# A helical minibinder at an aromatic patch of a sunflower protein

An exposed phenylalanine sat at the heart of this site, on a helix of the reverse transcriptase zinc-binding domain-containing protein from Helianthus annuus. Tryptophans and a proline extended it into a hydrophobic patch, with charged side chains around the rim.

The target sequence: MADRCSWKDMEGNLCHFRSWDVWNTLRHRDDRVAWVDSIWFSQCIPRHSFHMWLVMTNKLKTQDRMAAWEAGSTTNLILMCCPLCYHDRDSRDHLFFQCSYATKVWEAVRKRVNMESVNNTWSSVMQWMIQNANSRTLDRIVGKILIAATSYYVWQERNNRLFSSVQRSPEMLSHVIISTVRLKIMGFKLRNDRKHRDLLETWQISVKSLDCDPG

The starting binder, a 67-residue miniprotein with three helices: MSPEEERALARMQELLDEYEVLAARNGSPEAQAEVAALFKRFSLSSDPDEMREIDDRIEAIINRLRQ

Predicted complex (target, then binder):
């Protein structure tokens, strides 16, 4: 079944992202591809932005995409289920972030940014990303970083569970995500103004740790 | 997707794993911006030779960070 996403293009028309064929068409047109700008920005964490690109171009190997070969030879119902929740198919739109595990992670991390109106569907998340692709507002930059980190670590945990490695609770994963983004924020060149102080407080970054003179 | 493209993607994944480790110790805003610009070009490319050239440029950045 085709997954559905929607956004507005540069002309303001409502668009639906329905398949990788639609993505390939947009990629080859003479128009800029707005969502590429939303994931590749100067403050991104490149590892997480590359993961976002794999999600958007359908290059992740979720179990629902393996149906032709593996469903016909060695697949059982457990291998087709999401390894995070065991309640639905292992698919892109489920993993990001409708899965009950992923929903818990998303709800915990989005409290650190002003995204309470962005729900846990891939289409809502991507619409927000595209709307803020070129924003230089500190809150929007951190939001893009947080979304990418969250998708990366949810995918990492999904893979860990398929290959019998250590399992992390949604709470543990949320702490890893928040810690990762906090370290990125600590590397920002922050000005002494109210917005930057509010960011530091929200992310629990001590002013004393920033007073260490790097030279 | 061609076998050449798959190799370029797999190589990029390995380079990003290494970059993440090095950036924690030796990263800079300048190296970060350069890497992000190269990844944008990679994501827009459909030419395996260009993708390989971008991989090479990322590796050069990584090698500078090791020093």
């Amino acid at each position: 079944m085709a997954d559905r996403c929607s956004w507005k293009d540069m002309e303001g028309n409502l668009c639906h992202f329905r398949s990788w064929d639609v993505w390939n068409t947009l990629r080859h047109r003479d128009d800029r591809v707005a969502w590429v700008d939303s994931i590749w920005f100067s403050q991104c964490i490149p590892r997480h932005s590359f993961h976002m690109w794999l999600v958007m171009t359908n290059k992740l190997k979720t179990q629902d995409r393996m149906a032709a070969w593996e469903a016909g030879s060695t697949t059982n119902l457990i291998l087709m289920c999401c390894p995070l929740c065991y309640h639905d198919r292992d698919s892109r739109d489920h993993l990001f972030f409708q899965c009950s595990y992923a929903t818990k992670v998303w709800e915990a991390v989005r409290k650190r940014v002003n995204m309470e109106s962005v729900n846990n569907t891939w289409s809502s998340v991507m619409q927000w990303m595209i709307q803020n692709a070129n924003s230089r507002t500190l809150d929007r930059i951190v939001g893009k970083i947080l979304i990418a980190a969250t998708s990366y670590y949810v995918w990492q945990e999904r893979n860990n569970r398929l290959f019998s490695s250590v399992q992390r609770s949604p709470e543990m994963l949320s702490h890893v995500i928040i810690s990762t983004v906090r370290l990125k924020i600590m590397g920002f060149k922050l000005r002494n103004d109210r917005k930057h102080r509010d960011l530091l407080e929200t992310w629990q970054i001590s002013v004393k740790s920033l007073d260490c003179d790097p030279g | 997707m061609s076998p050449e493209e798959e190799r370029a993607l797999a190589r990029m994944q390995e380079l990003l794993d290494e970059y993440e480790v090095l950036a924690a110790r030796n990263g800079s805003p300048e190296a970060q911006a350069e890497v992000a610009a190269l990844f944008k070009r990679f994501s827009l490319s459909s030419d395996p030779d260009e993708m390989r050239e971008i991989d090479d440029r990322i590796e050069a950045i990584i090698n500078r960070l090791r020093q």

Every complex described here was modelled, and every outcome was predicted from those models rather than measured.

In the starting model, the binder's first helix laid Leu9, Met12, Gln13 and Leu16 against that phenylalanine, target Phe50. Its second helix covered target Val36, Trp40, Pro46 and Trp53. Each step altered the parent sequence, meaning the best design up to that point, and was judged against it.

## Around target Pro46 and Trp40

The first step swapped binder alanine 33 to valine, and predicted binding was essentially unchanged. Neither side chain made a lasting contact with the target from this spot on the second helix, so the added methyl groups apparently had nothing to bury. Alanine stayed.

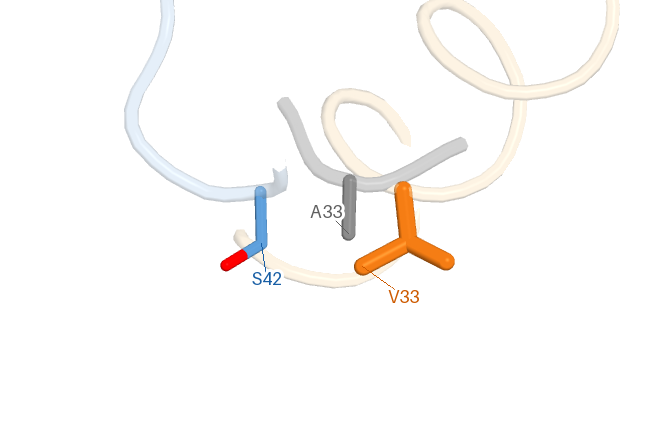
Binder alanine 33 to valine near target Ser42, with the old side chain in gray, the new one in orange and the target in blue. In every panel, a dashed line is a polar contact in that particular model; the text counts only contacts that most of the models share.

Changing leucine 16 to tryptophan, in the binder's first helix, also had a neutral predicted effect. Leucine had rested on target Pro46 and Phe50, whereas the indole lay against Pro46 and Arg47. Binder Ala36 picked up Pro46, but binder Gln32 let go of Pro46 and the target's Cys44 backbone, and binder Lys40 left target Val36. The larger ring seemed to trade contacts without a net gain, and leucine was retained.

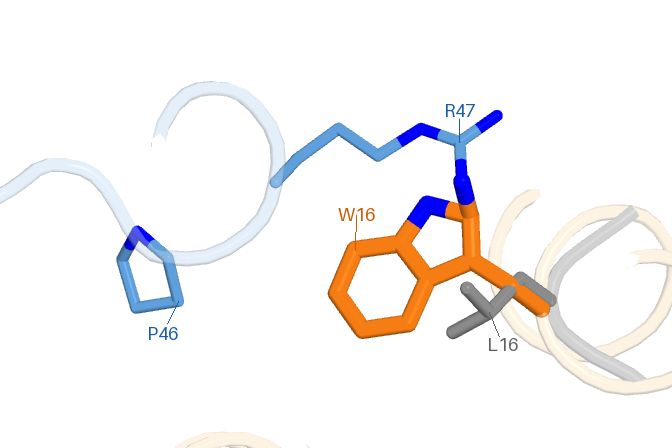
Binder leucine 16 to tryptophan beside target Pro46 and Arg47, with the old binder superposed on the new pose.

Swapping binder phenylalanine 39 to serine was predicted to impair binding severely. The ring had reached from the second helix to target Trp40 and Pro46, and without it the binder could not be placed reliably. A small hydroxyl side chain offers little to an indole or a proline ring, so the likely cause was lost hydrophobic packing. The swap was discarded.

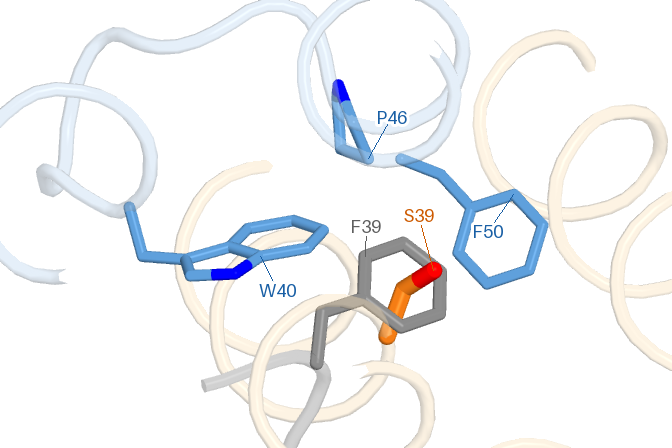
Binder phenylalanine 39 to serine, overlaid on the earlier pose, with target Trp40, Pro46 and Phe50.

## From target Asp37 across to Arg47

The next step combined aspartate 17 to glutamate with lysine 40 to glutamate, and this binder was predicted to bind far worse. In the parent sequence, Asp17 on the first helix formed a salt bridge with target Arg47. Lys40 on the second paired with target Asp37 while lying across Val36 and Trp40. The variant had no dependable pose. The charge reversal was the more suspicious change, but this step could not separate the two, and neither was kept.

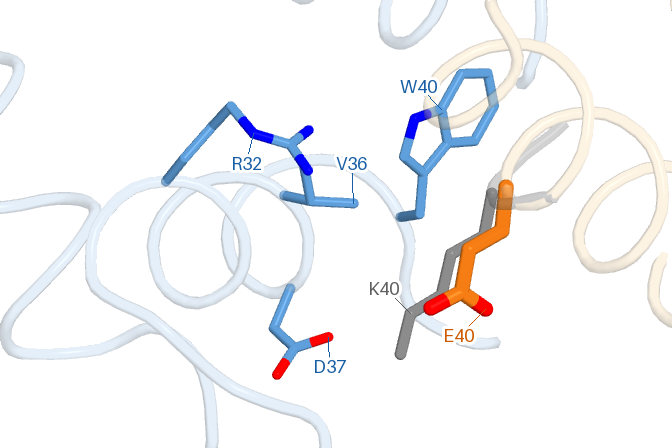
Binder lysine 40 to glutamate among target Arg32, Val36, Asp37 and Trp40.

For binder lysine 40 to isoleucine, made alone, the predicted effect was again strongly negative. No convincing complex emerged, which left only the old contacts to reason from. Lysine had offered flexible methylenes to target Val36 and Trp40 and a positive tip to Asp37. Isoleucine is hydrophobic but shorter, branched and uncharged, and that apparently was not enough. Lysine remained.

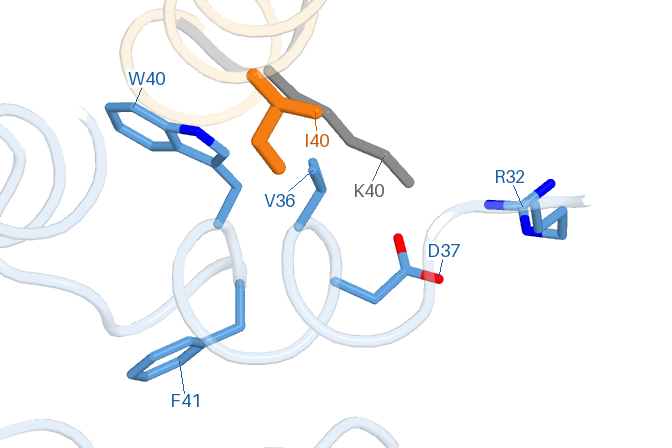
Binder lysine 40 to isoleucine, placed on the earlier pose near target Val36, Asp37 and Trp40.

Binder leucine 16 to proline was predicted to bind much worse. Where leucine had covered target Pro46 and Phe50, the model now gave no trustworthy arrangement. Since tryptophan had been tolerated here, the probable trouble was the backbone: proline lacks the amide hydrogen that a residue in mid-helix needs. The starting design was still the parent sequence.

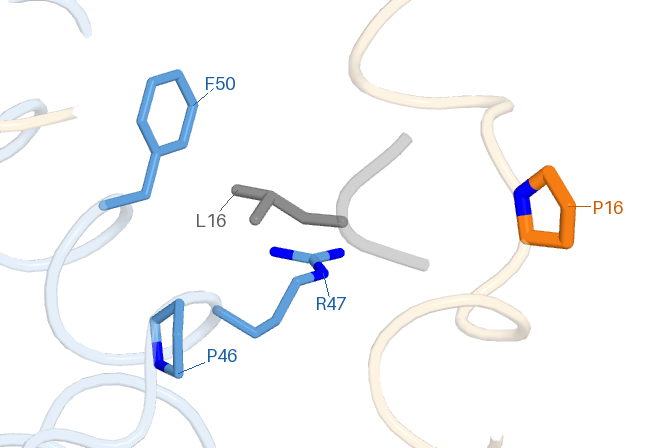
Binder leucine 16 to proline, set onto the earlier pose alongside target Pro46, Arg47 and Phe50.

## The edges at target Lys59 and Val36

Swapping leucine 9 to isoleucine, early in the binder's first helix, was predicted to improve binding. Leucine had touched target Phe50, Trp53, Leu54 and Lys59, and isoleucine held only the aromatics in this model. Elsewhere, binder Glu5 gained a salt bridge to Lys59 and binder Ser43 met target Val36, while binder Gln32 lost its hold on Cys44 and Pro46. The benefit may have come from how the differently branched side chain let its neighbours settle. Ile9 entered the parent sequence.

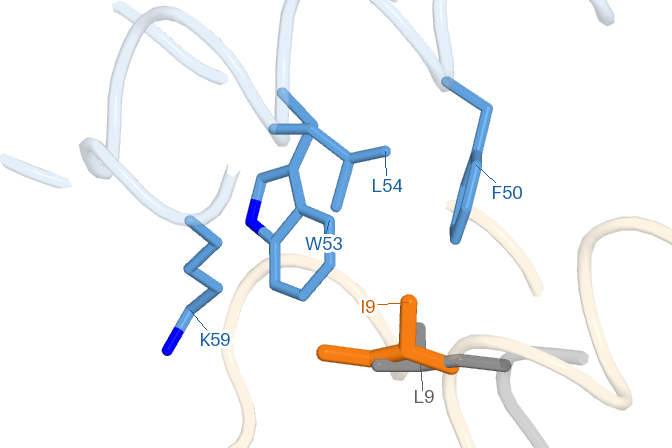
Binder leucine 9 to isoleucine with target Phe50, Trp53, Leu54 and Lys59.

At the end of the binder's second helix, leucine 44 to tryptophan left the prediction about where it was. Leucine had contacted target Arg32, Val33 and Val36, with a backbone hydrogen bond to Arg32. Tryptophan leaned instead on Arg29, Arg32 and Val33. Binder Gln32 gained hydrogen bonds to the target backbone at Ser42 and Cys44, but binder Ser43 lost Val36 and its hydrogen bond to target Trp40. The changes plausibly cancelled, and leucine stayed.

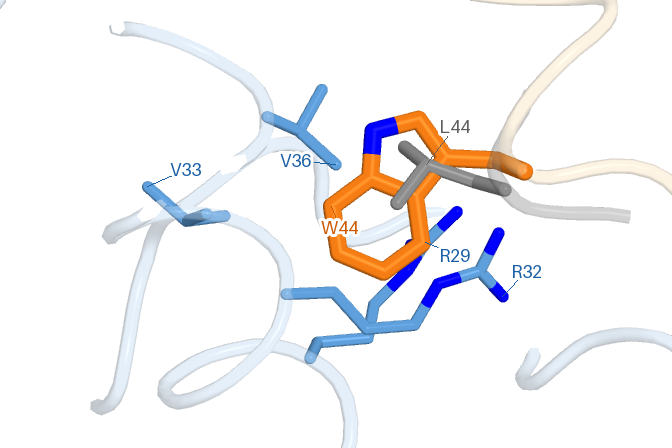
Binder leucine 44 to tryptophan beside target Arg29, Arg32, Val33 and Val36.

## The salt bridges on the rim

Binder lysine 40 to glutamate, now made by itself, had a negative predicted effect. Glutamate could lie against target Trp40, but it put a negative charge next to Asp37 where a salt bridge had been, and binder Ser43 slipped off target Val36. Together with the isoleucine result, this suggested that the position needed its positive charge. The swap was dropped.

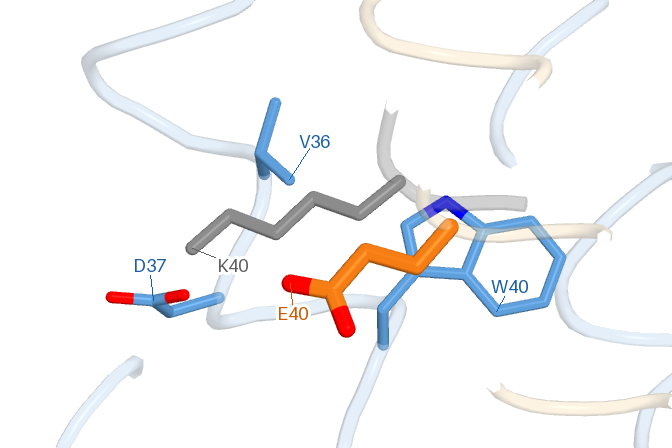
Binder lysine 40 to glutamate facing target Val36, Asp37 and Trp40.

The other half of the earlier pair, binder aspartate 17 to glutamate, made no appreciable difference to predicted binding. The longer side chain gave up the salt bridge to target Arg47 and found no other stable partner, so that bridge seemed dispensable. This pointed to position 40 as the main problem in the double swap, although the parent sequence had changed in between. Asp17 was kept.

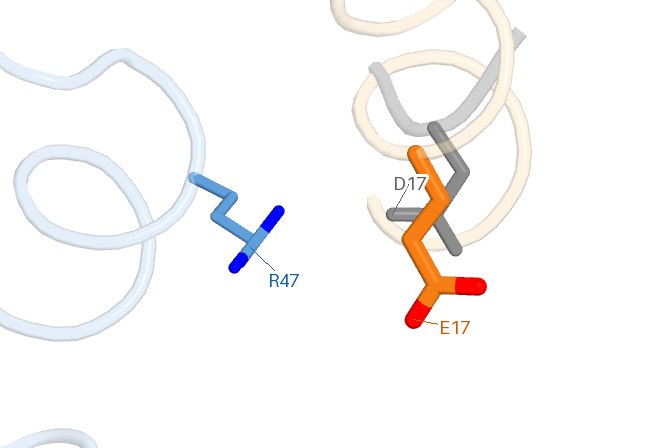
Binder aspartate 17 to glutamate near target Arg47.

## Over the ring of target Phe50

Glutamine 13 to histidine and methionine 51 to isoleucine came together, and the resulting binder was predicted to bind far better. Histidine sat on target Phe50, as glutamine had. Met51, in the binder's third helix, had only grazed target Trp53, and isoleucine made no persistent contact. Meanwhile binder Phe39 reached Phe50, and binder Gln32 recovered its hydrogen bond to the target's Cys44 backbone. Either ring packing at position 13 or altered packing within the binder at 51 could have contributed, and this step did not distinguish them. Both were carried forward.

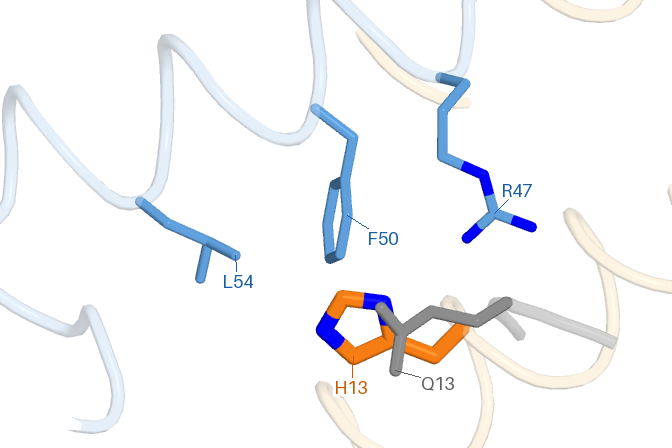
Binder glutamine 13 to histidine with target Arg47, Phe50 and Leu54.

Pairing binder methionine 12 to isoleucine with leucine 44 to isoleucine was predicted to impair binding. Ile12 still met target Phe50, while Ile44 kept target Val36 but lost Val33. The binder shifted, bringing its Ala33 onto target Ser42 and taking its Phe39 and Phe42 off Phe50. Loosening that aromatic cluster was a reasonable explanation, though neither swap could be blamed individually. Both were set aside.

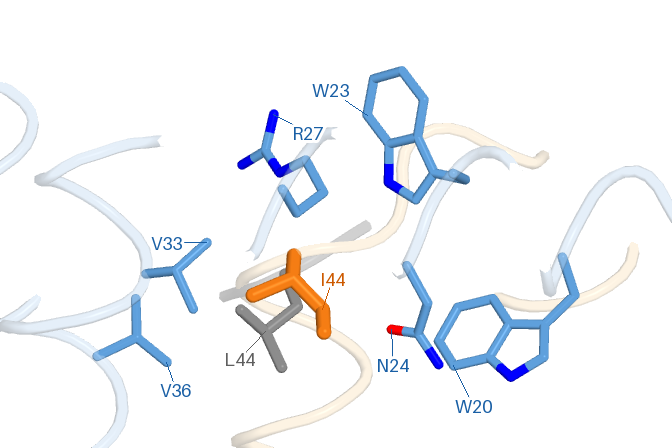
Binder leucine 44 to isoleucine, with target residues including Trp23, Val33 and Val36.

Binder methionine 12 to leucine, on its own, was also predicted to bind worse. Leucine maintained contact with target Phe50, yet binder Phe42 lost that ring and binder Ser43 lost target Trp53. Both branched replacements at position 12 had thus coincided with Phe42 leaving Phe50. Methionine's flexible, unbranched chain may have left room for its neighbours to close in, and it was retained.

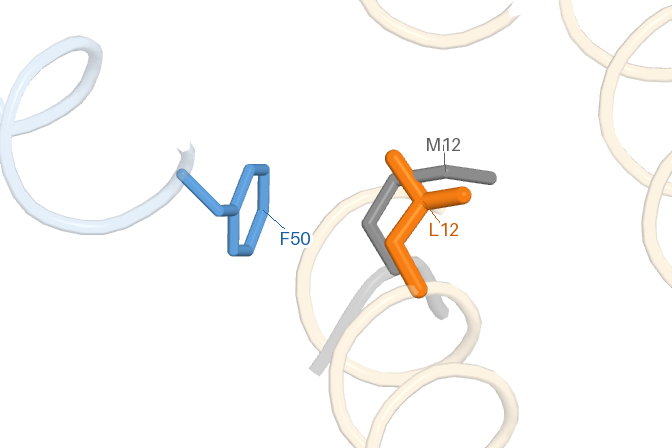
Binder methionine 12 to leucine against target Phe50.

## The target's Ser42 loop and nearby Arg47

Predicted binding held level when binder glutamate 20 to aspartate was combined with alanine 33 to tyrosine. On the first helix, the shorter acid preserved a salt bridge with target Arg47 but no longer lay along its side chain. Tyrosine, like alanine, merely brushed target Ser42. As with the earlier valine, extra bulk at position 33 appeared to find little use. Neither swap was adopted.

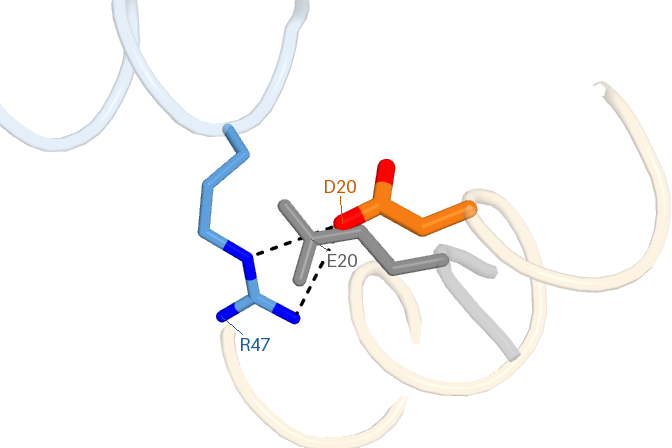
Binder glutamate 20 to aspartate beside target Arg47.

Shortening binder glutamine 32 to asparagine had a positive predicted effect. Glutamine had hydrogen-bonded to the backbone of target Cys44 and rested on Pro46. Asparagine did both and also bonded to the backbone of target Ser42. In addition, binder Tyr19 settled on Pro46 and binder Ala33 on Ser42. With one methylene fewer, the amide probably fitted the loop more closely and allowed the second helix to draw in. Asn32 joined the parent sequence.

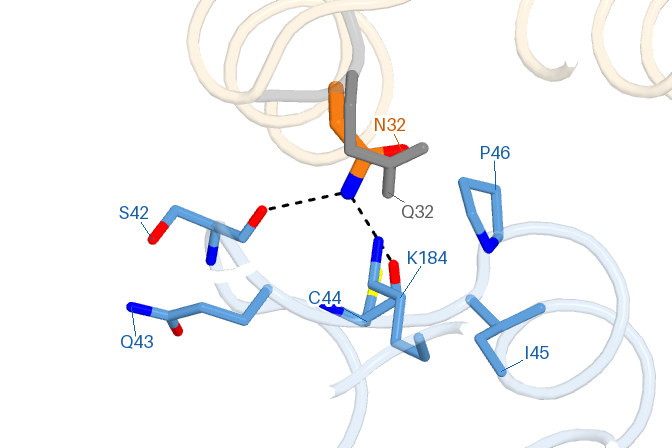
Binder glutamine 32 to asparagine along target Ser42, Gln43, Cys44, Ile45 and Pro46.

## The binder's first helix and amino terminus

Binder histidine 13 to phenylalanine, together with alanine 36 to valine, was predicted to impair binding. Histidine had contacted only target Phe50, whereas phenylalanine also reached Arg47, His51, Leu54, Tyr152 and Trp155. On the second helix, valine pressed into target Trp40, Phe41 and Cys44, which alanine had scarcely reached. But the binder moved, its Met1 losing target Lys59 and its Ile9 losing Trp53 and Lys59. One or both larger side chains may have levered the start of the first helix away, so that richer local packing came at a cost elsewhere. The pair was rejected.

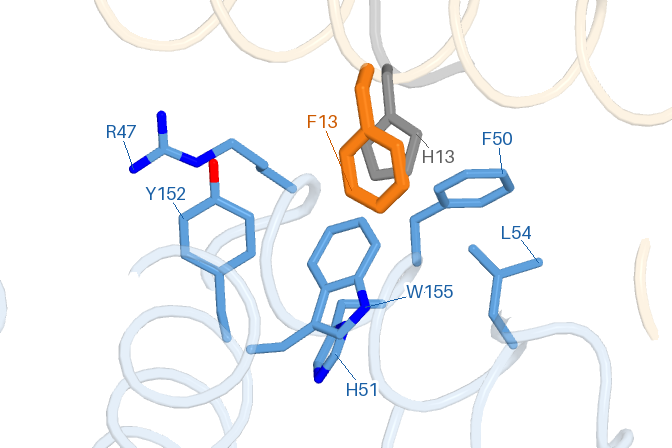
Binder histidine 13 to phenylalanine amid target Arg47, Phe50, His51, Leu54, Tyr152 and Trp155, with the old binder superposed on the new pose.

For binder methionine 1 to glutamine, the predicted effect was negligible. Methionine had leaned on target Lys59, and glutamine found no regular partner. A contact made from a loose chain end was presumably worth little, which also made it an unlikely cause of the preceding result. Met1 stayed.

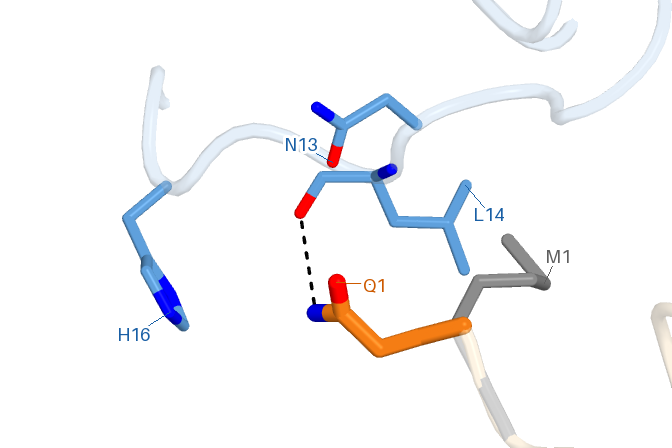
Binder methionine 1 to glutamine with target Asn13, Leu14 and His16, the old binder overlaid on the new pose.

Returning binder histidine 13 to glutamine was predicted neither to improve nor to impair binding. Either residue lay on target Phe50, and the only loss was binder Ile9's contact with target Lys59. This suggested that the earlier large gain owed more to Ile51, although the reversal was made with Asn32 present and Ile51 was never introduced alone. Target contacts did not explain such an effect. His13 remained in the parent sequence.

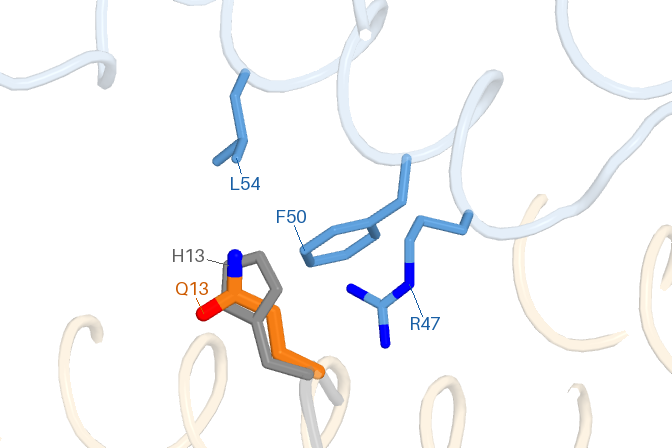
Binder histidine 13 to glutamine next to target Arg47, Phe50 and Leu54.

## The interface as a whole

The best design carried Ile9, His13, Asn32 and Ile51. It was predicted to bind far better than the start, and its interface was modelled with confidence.

Its sequence: MSPEEERAIARMHELLDEYEVLAARNGSPEANAEVAALFKRFSLSSDPDEIREIDDRIEAIINRLRQ

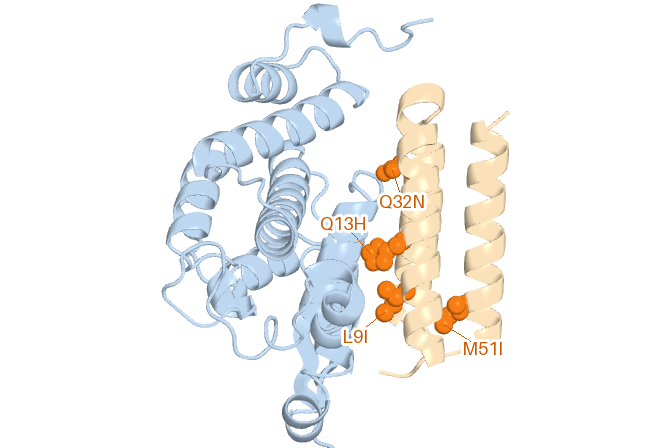
The whole final complex, with the target in pale blue, the binder in pale orange and the side chains that differ from the start as orange spheres.

The predictions favored a closely fitted hydrophobic face over target Trp40, Pro46, Phe50 and Trp53. On the binder, that meant an aromatic ring at 39, flexible methionine at 12, isoleucine over leucine at 9, and a helix-compatible hydrophobic residue at 16. Binder Phe42 and Ser43 belonged to the same face, though neither was varied. Among the polar contacts, the models preferred lysine at binder position 40, opposite target Asp37, and a short amide at 32 to meet the backbone of target Ser42 and Cys44. Isoleucine at binder position 51 seemed worth keeping on indirect evidence, while positions 1, 17, 20 and 33 tolerated the swaps tried, and 44 accepted tryptophan.

What the predictions disfavored in the binder was proline within the first helix, a small polar residue at 39, loss or reversal of the charge at 40, and branching at 12. They also argued against enlarging 13 and 36 together, which added local contacts but shifted the binder on its site.